Researcher: The target is a DUF551 domain-containing protein, or possibly one domain of it: MSKWIKCSEMLPGNGCTDKEFLVYETLNNAVQHDYYIVPDDGRKPFWNHYGKYVTHWMPLPEPPQE

The starting binder is a nanobody, numbered sequentially along its chain: QVQLQESGGGLVQAGGSLRLSCAASGRTISGYRMGWFRQAPGKEREFVATVFASGAVVVYADFVKGRFTLSRDNAKNMVYLQMNSLKPEDTAVYYCGARRIYYLLSGIAAYSYWGQGTQVTVSS

Folding the sequences together gives this model.
Amino acid sequence: MSKWIKCSEMLPGNGCTDKEFLVYETLNNAVQHDYYIVPDDGRKPFWNHYGKYVTHWMPLPEPPQE
Amino acid sequence: QVQLQESGGGLVQAGGSLRLSCAASGRTISGYRMGWFRQAPGKEREFVATVFASGAVVVYADFVKGRFTLSRDNAKNMVYLQMNSLKPEDTAVYYCGARRIYYLLSGIAAYSYWGQGTQVTVSS
């Protein structure tokens, strides 16, 4: 069973950069996908599209198998 | 081992354009985040732009966003920095760098491979 991870508890980026995730965001109150960006200039990490509105995330599911 | 070689630097008047190239050899860059950094005399090397291994996301430093365009061509093992509307404060040595996408370090410390640099000089 996949479990949503609260951004307040844990964020991606510890060894996982350049990666896309499922996110829940409060701008549209919807499930989306977004990249978690760890910038190379020392800025704080951020969600590429939905920014501060992302409250939860999880890994993308594996593709279906036939 | 990734070897990186920059080219395309030179002297240009303010408002002009330059296109920097970074040729990679030894390994394909397809698994690496690629970036451009710059260093003016007496200053620390500073971030300019980075592009994800996939090419899907490009991140620019605030001071260059809108004037520079970073792209990559994995088939040719090349990275390009198109620099428009150049200003005298853009004068620096520009370095191409490569970092792995699964790494514990962040920022400039995460970059394992660097080119020798190419000088960009913008006159007023």
């Amino acid at each position: 069973m996949s479990k949503w991870i609260k951004c307040s508890e844990m964020l991606p980026g510890n060894g996982c950069t350049d990666k896309e995730f499922l996110v829940y965001e409060t701008l549209n109150n919807a499930v989306q996908h977004d990249y978690y960006i760890v910038p190379d200039d020392g800025r704080k990490p951020f969600w590429n599209h939905y920014g501060k509105y992302v409250t939860h995330w999880m890994p993308l599911p594996e593709p279906p198998q036939e | 081992q990734v070897q990186l070689q920059e080219s395309g630097g030179g002297l240009v008047q303010a408002g002009g354009s330059l296109r920097l190239s970074c040729a990679a050899s030894g390994r394909t860059i397809s698994g690496y985040r690629m970036g451009w950094f710059r260093q003016a005399p007496g200053k620390e090397r500073e971030f300019v732009a980075t592009v994800f291994a996939s090419g899907a996301v490009v991140v620019y430093a605030d001071f260059v966003k809108g004037r520079f365009t970073l792209s990559r061509d994995n088939a040719k093992n090349m990275v390009y920095l198109q620099m428009n509307s150049l200003k005298p404060e853009d004068t620096a040595v520009y370095y191409c760098g490569a970092r792995r996408i699964y790494y514990l370090l962040s920022g400039i410390a995460a970059y394992s491979y660097w080119g020798q640099g190419t000088q960009v000089t913008v006159s007023s």

How does it sit on the target?

Modeller: It has no placement that can be trusted. Every structure and binding outcome here is computed, with no assay behind it.

Researcher: Is it correct to say that F52I, in the binder's CDR2, outperforms the starting design?

Modeller: Correct, by a large predicted margin. The binder now has a defined placement, with I52 against target D18 and Y35, both in strands. A compact, branched hydrophobic side chain may fit where the phenyl ring does not. This design becomes the incumbent, the best so far and the base for further replacements.

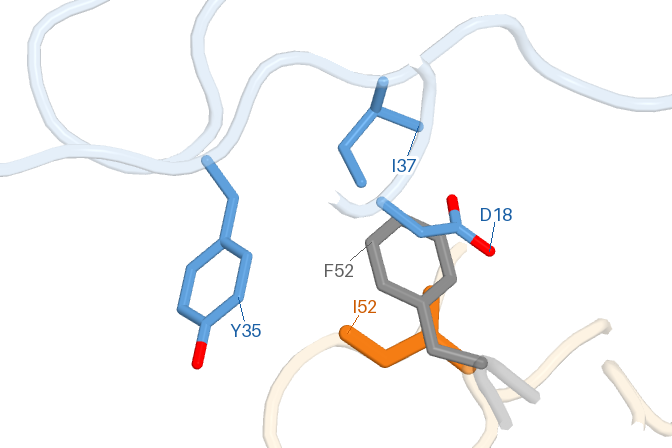
F52I beside target D18, Y35 and I37, with the old side chain gray, the new one orange and target residues blue. Each close-up shows one of several predicted models, with close polar atoms joined by dashes; a bond that most other predictions lack is treated as absent in the text.

Researcher: Does Y102N+S106T, in CDR3, outperform the incumbent?

Modeller: Yes, it is predicted to. Neither old residue holds a consistent target contact. Now N102 grazes target N14 and G15, while T106 rests against target N14 and V38. Threonine's added methyl plausibly helps, but the credit cannot be divided. Both replacements enter the incumbent.

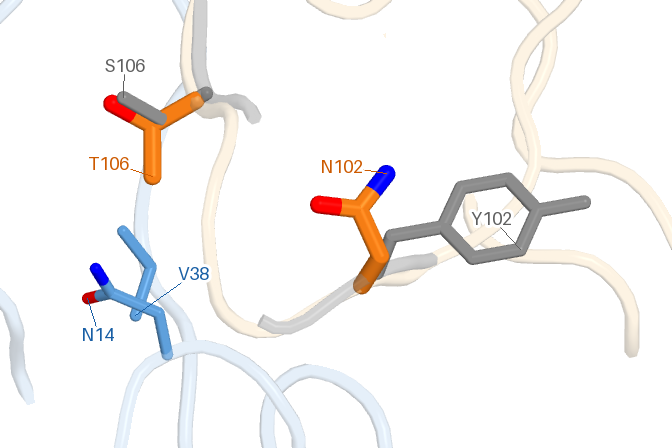
Y102N+S106T with target N14 and V38.

Researcher: Is S54A+Y111M a poorer binder than the incumbent?

Modeller: Yes, much poorer in the prediction, with no reliable placement. In the incumbent, CDR2's S54 only brushes target Y35, whereas CDR3's Y111 hydrogen-bonds to target D40 and lies against it. Methionine lacks both hydroxyl and ring, so I suspect Y111M, though the replacements are not separated.

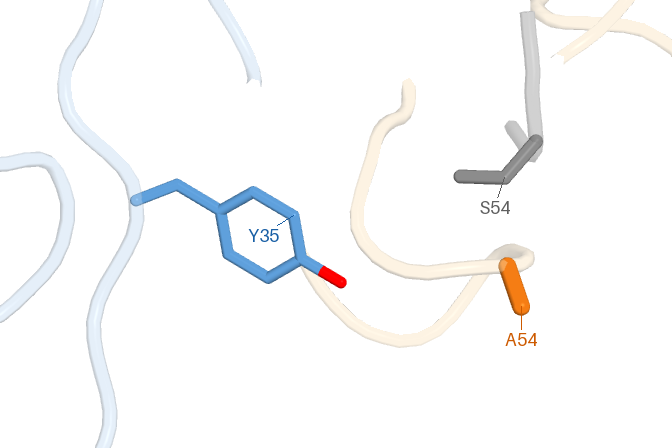
S54A beside target Y35.

Researcher: Can you tell me whether R33T, in CDR1, damages the interface?

Modeller: Yes, predicted binding suffers badly. Binder R33 forms salt bridges with target D18 and D40, hydrogen-bonds to T17 and the V38 backbone, and packs against D40. Threonine is short and neutral, presumably unable to span that acidic patch, and the placement becomes uncertain.

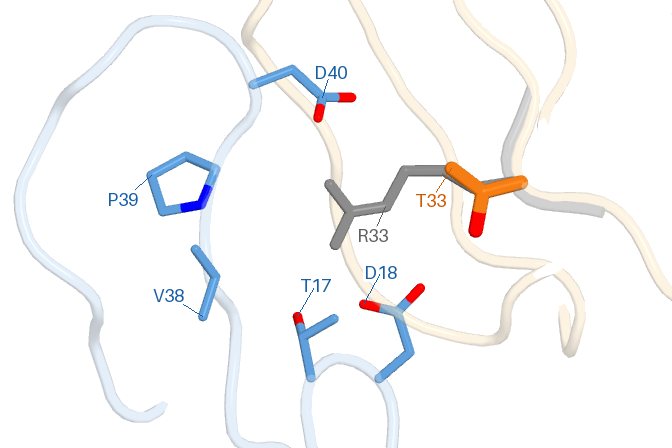
R33T laid onto the earlier pose, with target T17, D18, V38 and D40.

Researcher: If R33G were built, would it beat the incumbent?

Modeller: Probably not; it is expected to fall far short. Glycine has no side chain to offer either target aspartate, and again no dependable pose emerges.

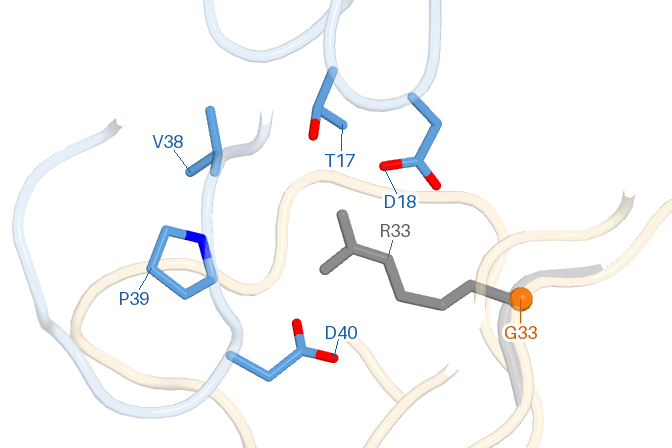
R33G laid onto the earlier pose, with target T17, D18, V38 and D40.

Researcher: Relative to the incumbent, is I52V tighter or looser?

Modeller: Looser, as modelled. Valine still meets target D18 but loses Y35. Isoleucine's extra carbon seems to supply the reach to that aromatic ring, so I52 stays.

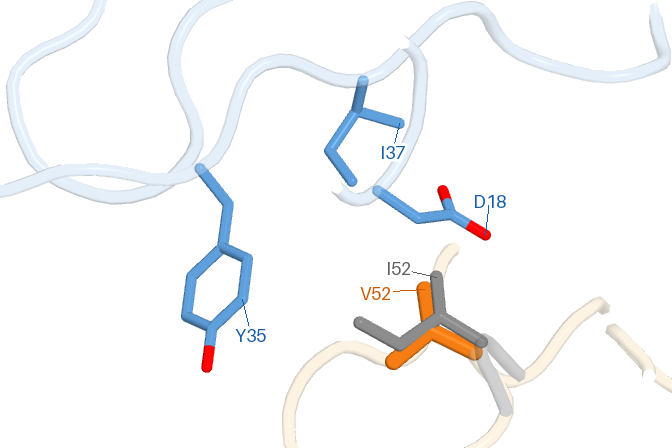
I52V with target D18, Y35 and I37.

Researcher: Is it correct that G107N+Y111S, in CDR3, outperforms the incumbent?

Modeller: Incorrect; it is predicted to underperform heavily, with no settled pose. Binder G107 skims target D40, so a side chain there might crowd it. Serine keeps a hydroxyl at 111 but probably cannot reach D40 as tyrosine does. Either could be responsible.

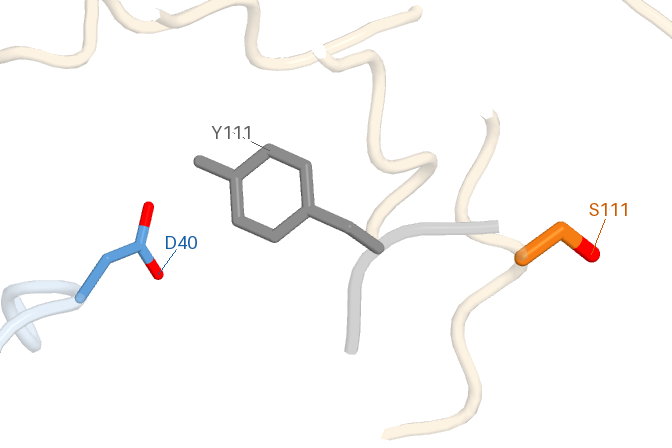
Y111S laid onto the earlier pose, with target D40.

Researcher: Does I101L+Y111M, also in CDR3, outperform the incumbent?

Modeller: No, its predicted binding is far weaker and its placement unclear. Binder I101 lies against target G15, T17 and D18, and leucine's different branching might fit less well. But Y111's hydrogen bond to D40 goes too, so leucine cannot be judged alone.

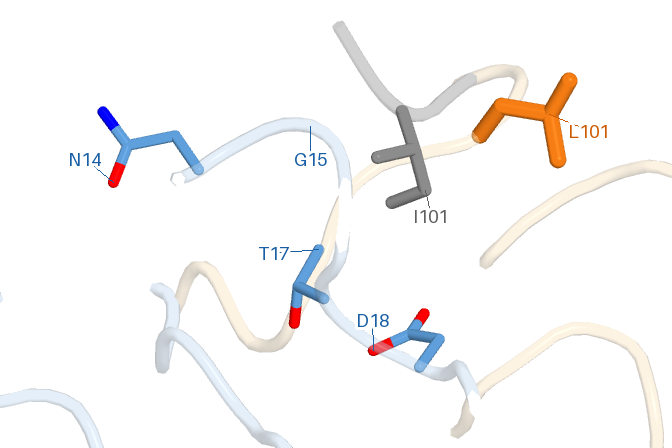
I101L laid onto the earlier pose, with target N14, G15, T17 and D18.

Researcher: Is R33K a poorer binder than the incumbent?

Modeller: Yes, far poorer by prediction. Lysine keeps the salt bridges to target D18 and D40 and the bond to the V38 backbone, but loses the T17 hydrogen bond and the packing against D40.

CDR3's contacts shift too: I101 leaves target G15 and T17, and T106 leaves N14, while L104 meets N14 and the G107 backbone bonds to D40. Charge alone appears insufficient; arginine's flat guanidinium group can engage more partners at once.

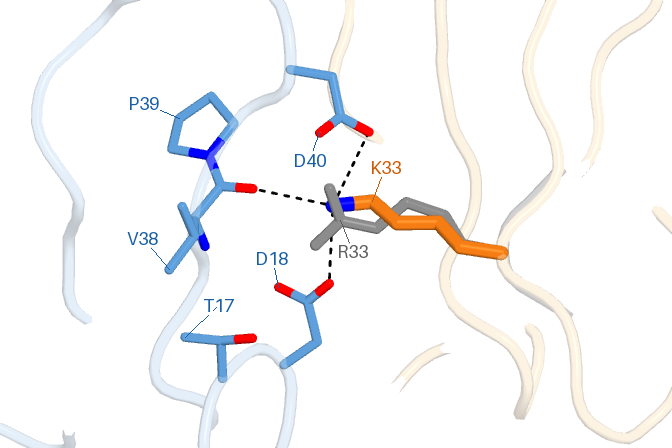
R33K with target T17, D18, V38 and D40.

Researcher: Does S54D damage the interface?

Modeller: No, predicted binding holds about level. Aspartate turns serine's glancing contact with target Y35 into a hydrogen bond. The cost of drawing a charge out of water may cancel the gain. The incumbent keeps S54.

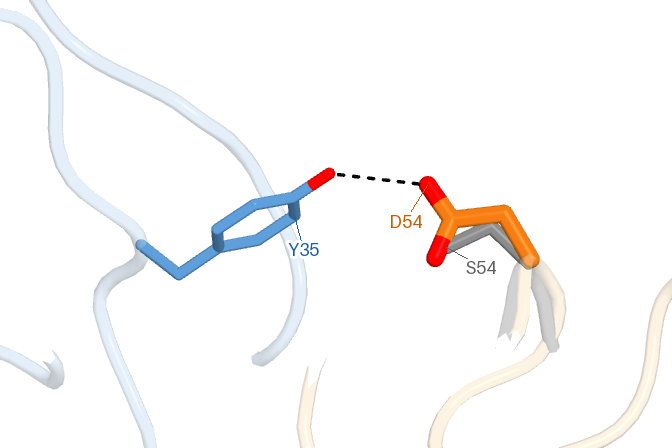
S54D beside target Y35.

Researcher: Would N102W+Y111V beat the incumbent?

Modeller: Probably not; it is modelled as much weaker, with no credible pose. Tryptophan adds bulk where N102 only grazes target N14 and G15, and valine cannot make Y111's hydrogen bond to D40. Their effects cannot be disentangled.

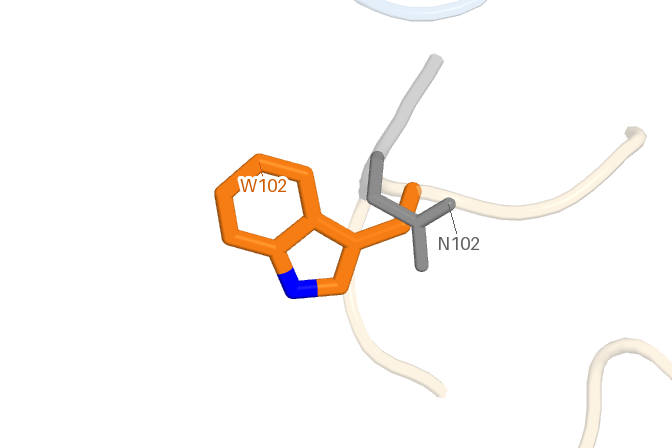
N102W laid onto the earlier pose, with no target residue close enough to draw.

Researcher: Is T50L, in CDR2, tighter or looser than the incumbent?

Modeller: Tighter, the prediction says. Threonine and leucine both pack against target D40, so the contacts alone do not explain it. The larger, nonpolar leucine may fill the space better and shield the neighbouring salt bridges from water. L50 joins the incumbent.

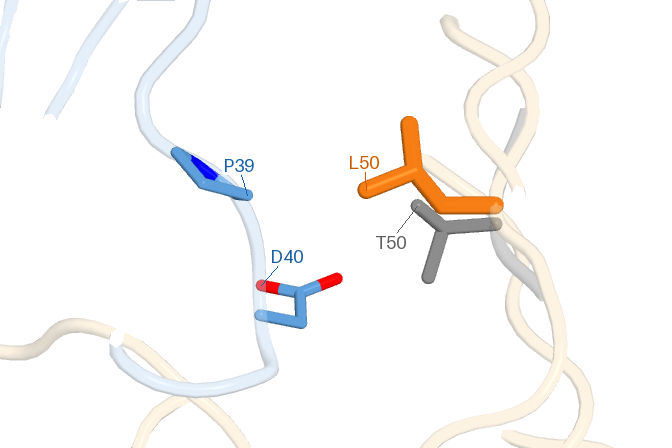
T50L with target P39 and D40.

Researcher: Is it correct that I52R+V59F, in CDR2, outperforms this incumbent?

Modeller: Incorrect; it is expected to do much worse, and its placement is unresolved. Binder I52 sits against target D18 and Y35, and V59 against target F46. Arginine might seem to suit D18, and phenylalanine F46, but either could be too large for these close contacts.

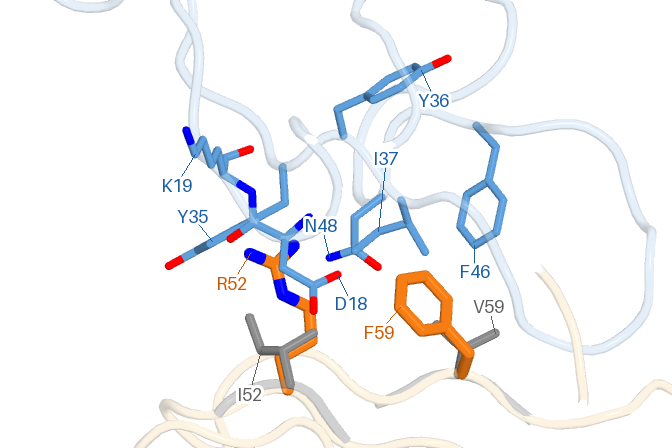
I52R+V59F laid onto the earlier pose, with target D18, Y35, I37 and F46.

Researcher: With L50 in place, does R33K outperform the incumbent?

Modeller: No, it again falls far behind in the prediction. Lysine retains target D18 and the V38 backbone but loses T17 and D40. Although the binder's G107 backbone gains a bond to D40, I101 leaves target G15, and framework residues Y60 and D62 lose their hold on target R43. Arginine seems to steady the wider interface.

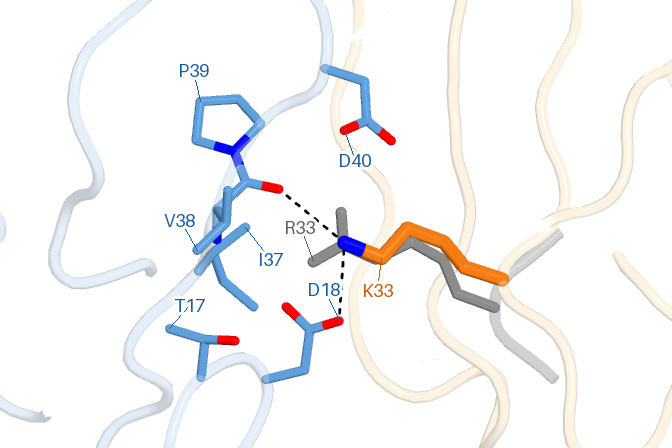
R33K with target T17, D18, V38 and D40.

Researcher: Is R99H, in CDR3, a poorer binder than the incumbent?

Modeller: Yes, it is predicted to be much poorer, with no firm placement. Binder R99 forms a salt bridge with target D40. Histidine is shorter and mostly uncharged at neutral pH, so it probably cannot maintain that pairing.

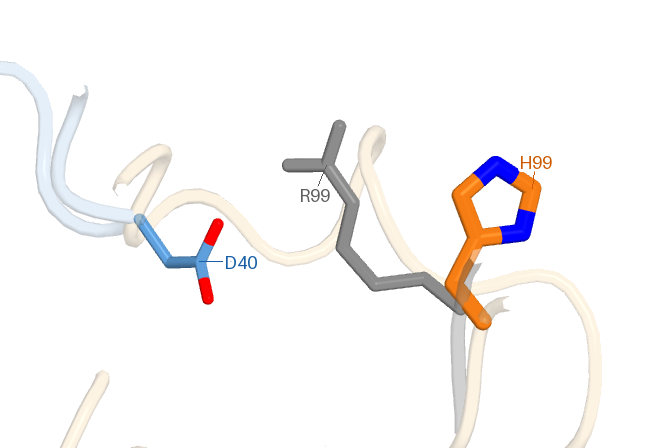
R99H laid onto the earlier pose, with target D40.

Researcher: Would I52K+V59D damage the interface?

Modeller: Yes, computed binding suffers severely, and the pose becomes doubtful. Charged groups replace the hydrophobic side chains facing target D18, Y35 and F46. Burying charge against aromatic rings is likely costly, though neither replacement is isolated.

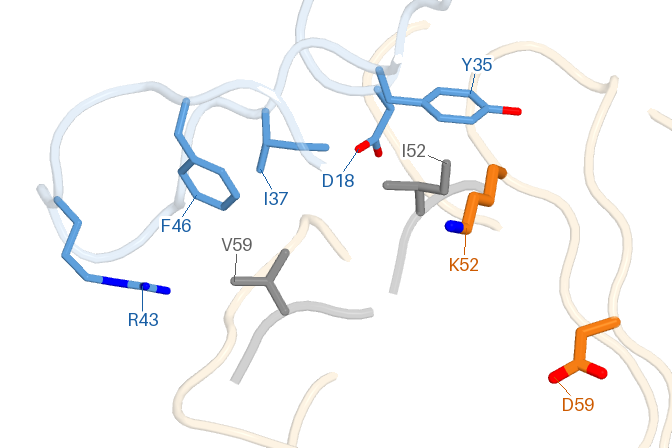
I52K+V59D with target D18, Y35, I37 and F46.

Researcher: If built, would G107V+Y111V beat the incumbent?

Modeller: Probably not; it is predicted to fall far short, without a convincing placement. Valine adds bulk where G107 skims target P39 and D40, and at 111 it gives up the hydrogen bond to D40. Every design replacing Y111 fares badly, which implicates that tyrosine, though each carries another replacement too.

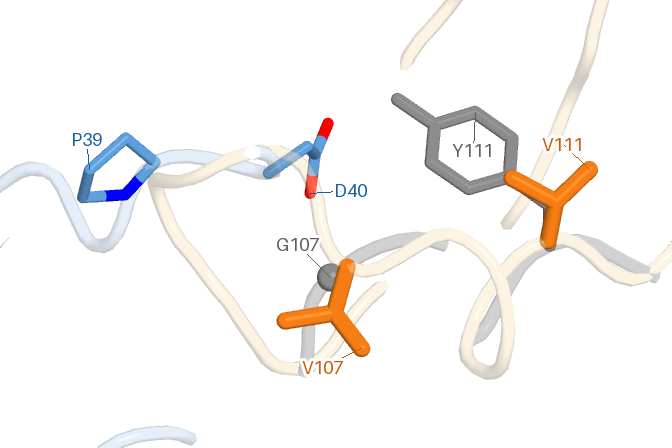
G107V+Y111V laid onto the earlier pose, with target P39 and D40.

Researcher: Which design is best overall?

Modeller: The one carrying T50L+F52I+Y102N+S106T, with a confidently modelled interface and far better predicted binding than the start: QVQLQESGGGLVQAGGSLRLSCAASGRTISGYRMGWFRQAPGKEREFVALVIASGAVVVYADFVKGRFTLSRDNAKNMVYLQMNSLKPEDTAVYYCGARRINYLLTGIAAYSYWGQGTQVTVSS

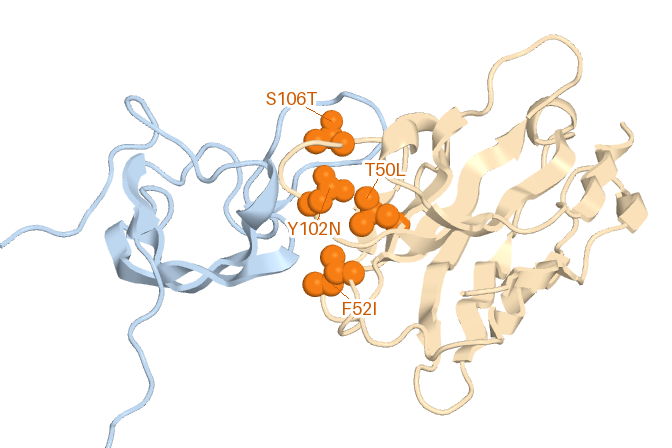
The final complex, target pale blue and binder pale orange, with side chains that differ from the start as orange spheres.

Researcher: What does this target want from a binder?

Modeller: The predictions favor surrounding its loop residue D40. Binder R33 links D40 to D18, R99 adds another salt bridge, and Y111 supplies a hydrogen bond and packing. Leucine is preferred to threonine at 50, with framework F47 lying against target D40 and D41.

Alongside, they favor moderately sized hydrophobic side chains: binder I52 against target D18 and Y35, with A56 and V57 also on Y35, and V59 on F46. In CDR3, I101 covers target G15, T17 and D18, and T106, favored together with N102, meets N14 and V38. Binder Y60 and D62 hold target R43, while position 54 accepts serine or aspartate.

They argue against replacing R33, even with lysine, against histidine at 99, and against valine or phenylalanine at 52. On the weaker evidence of paired replacements, they also discourage losing Y111, enlarging G107, or putting charge or bulk at 52 and 59.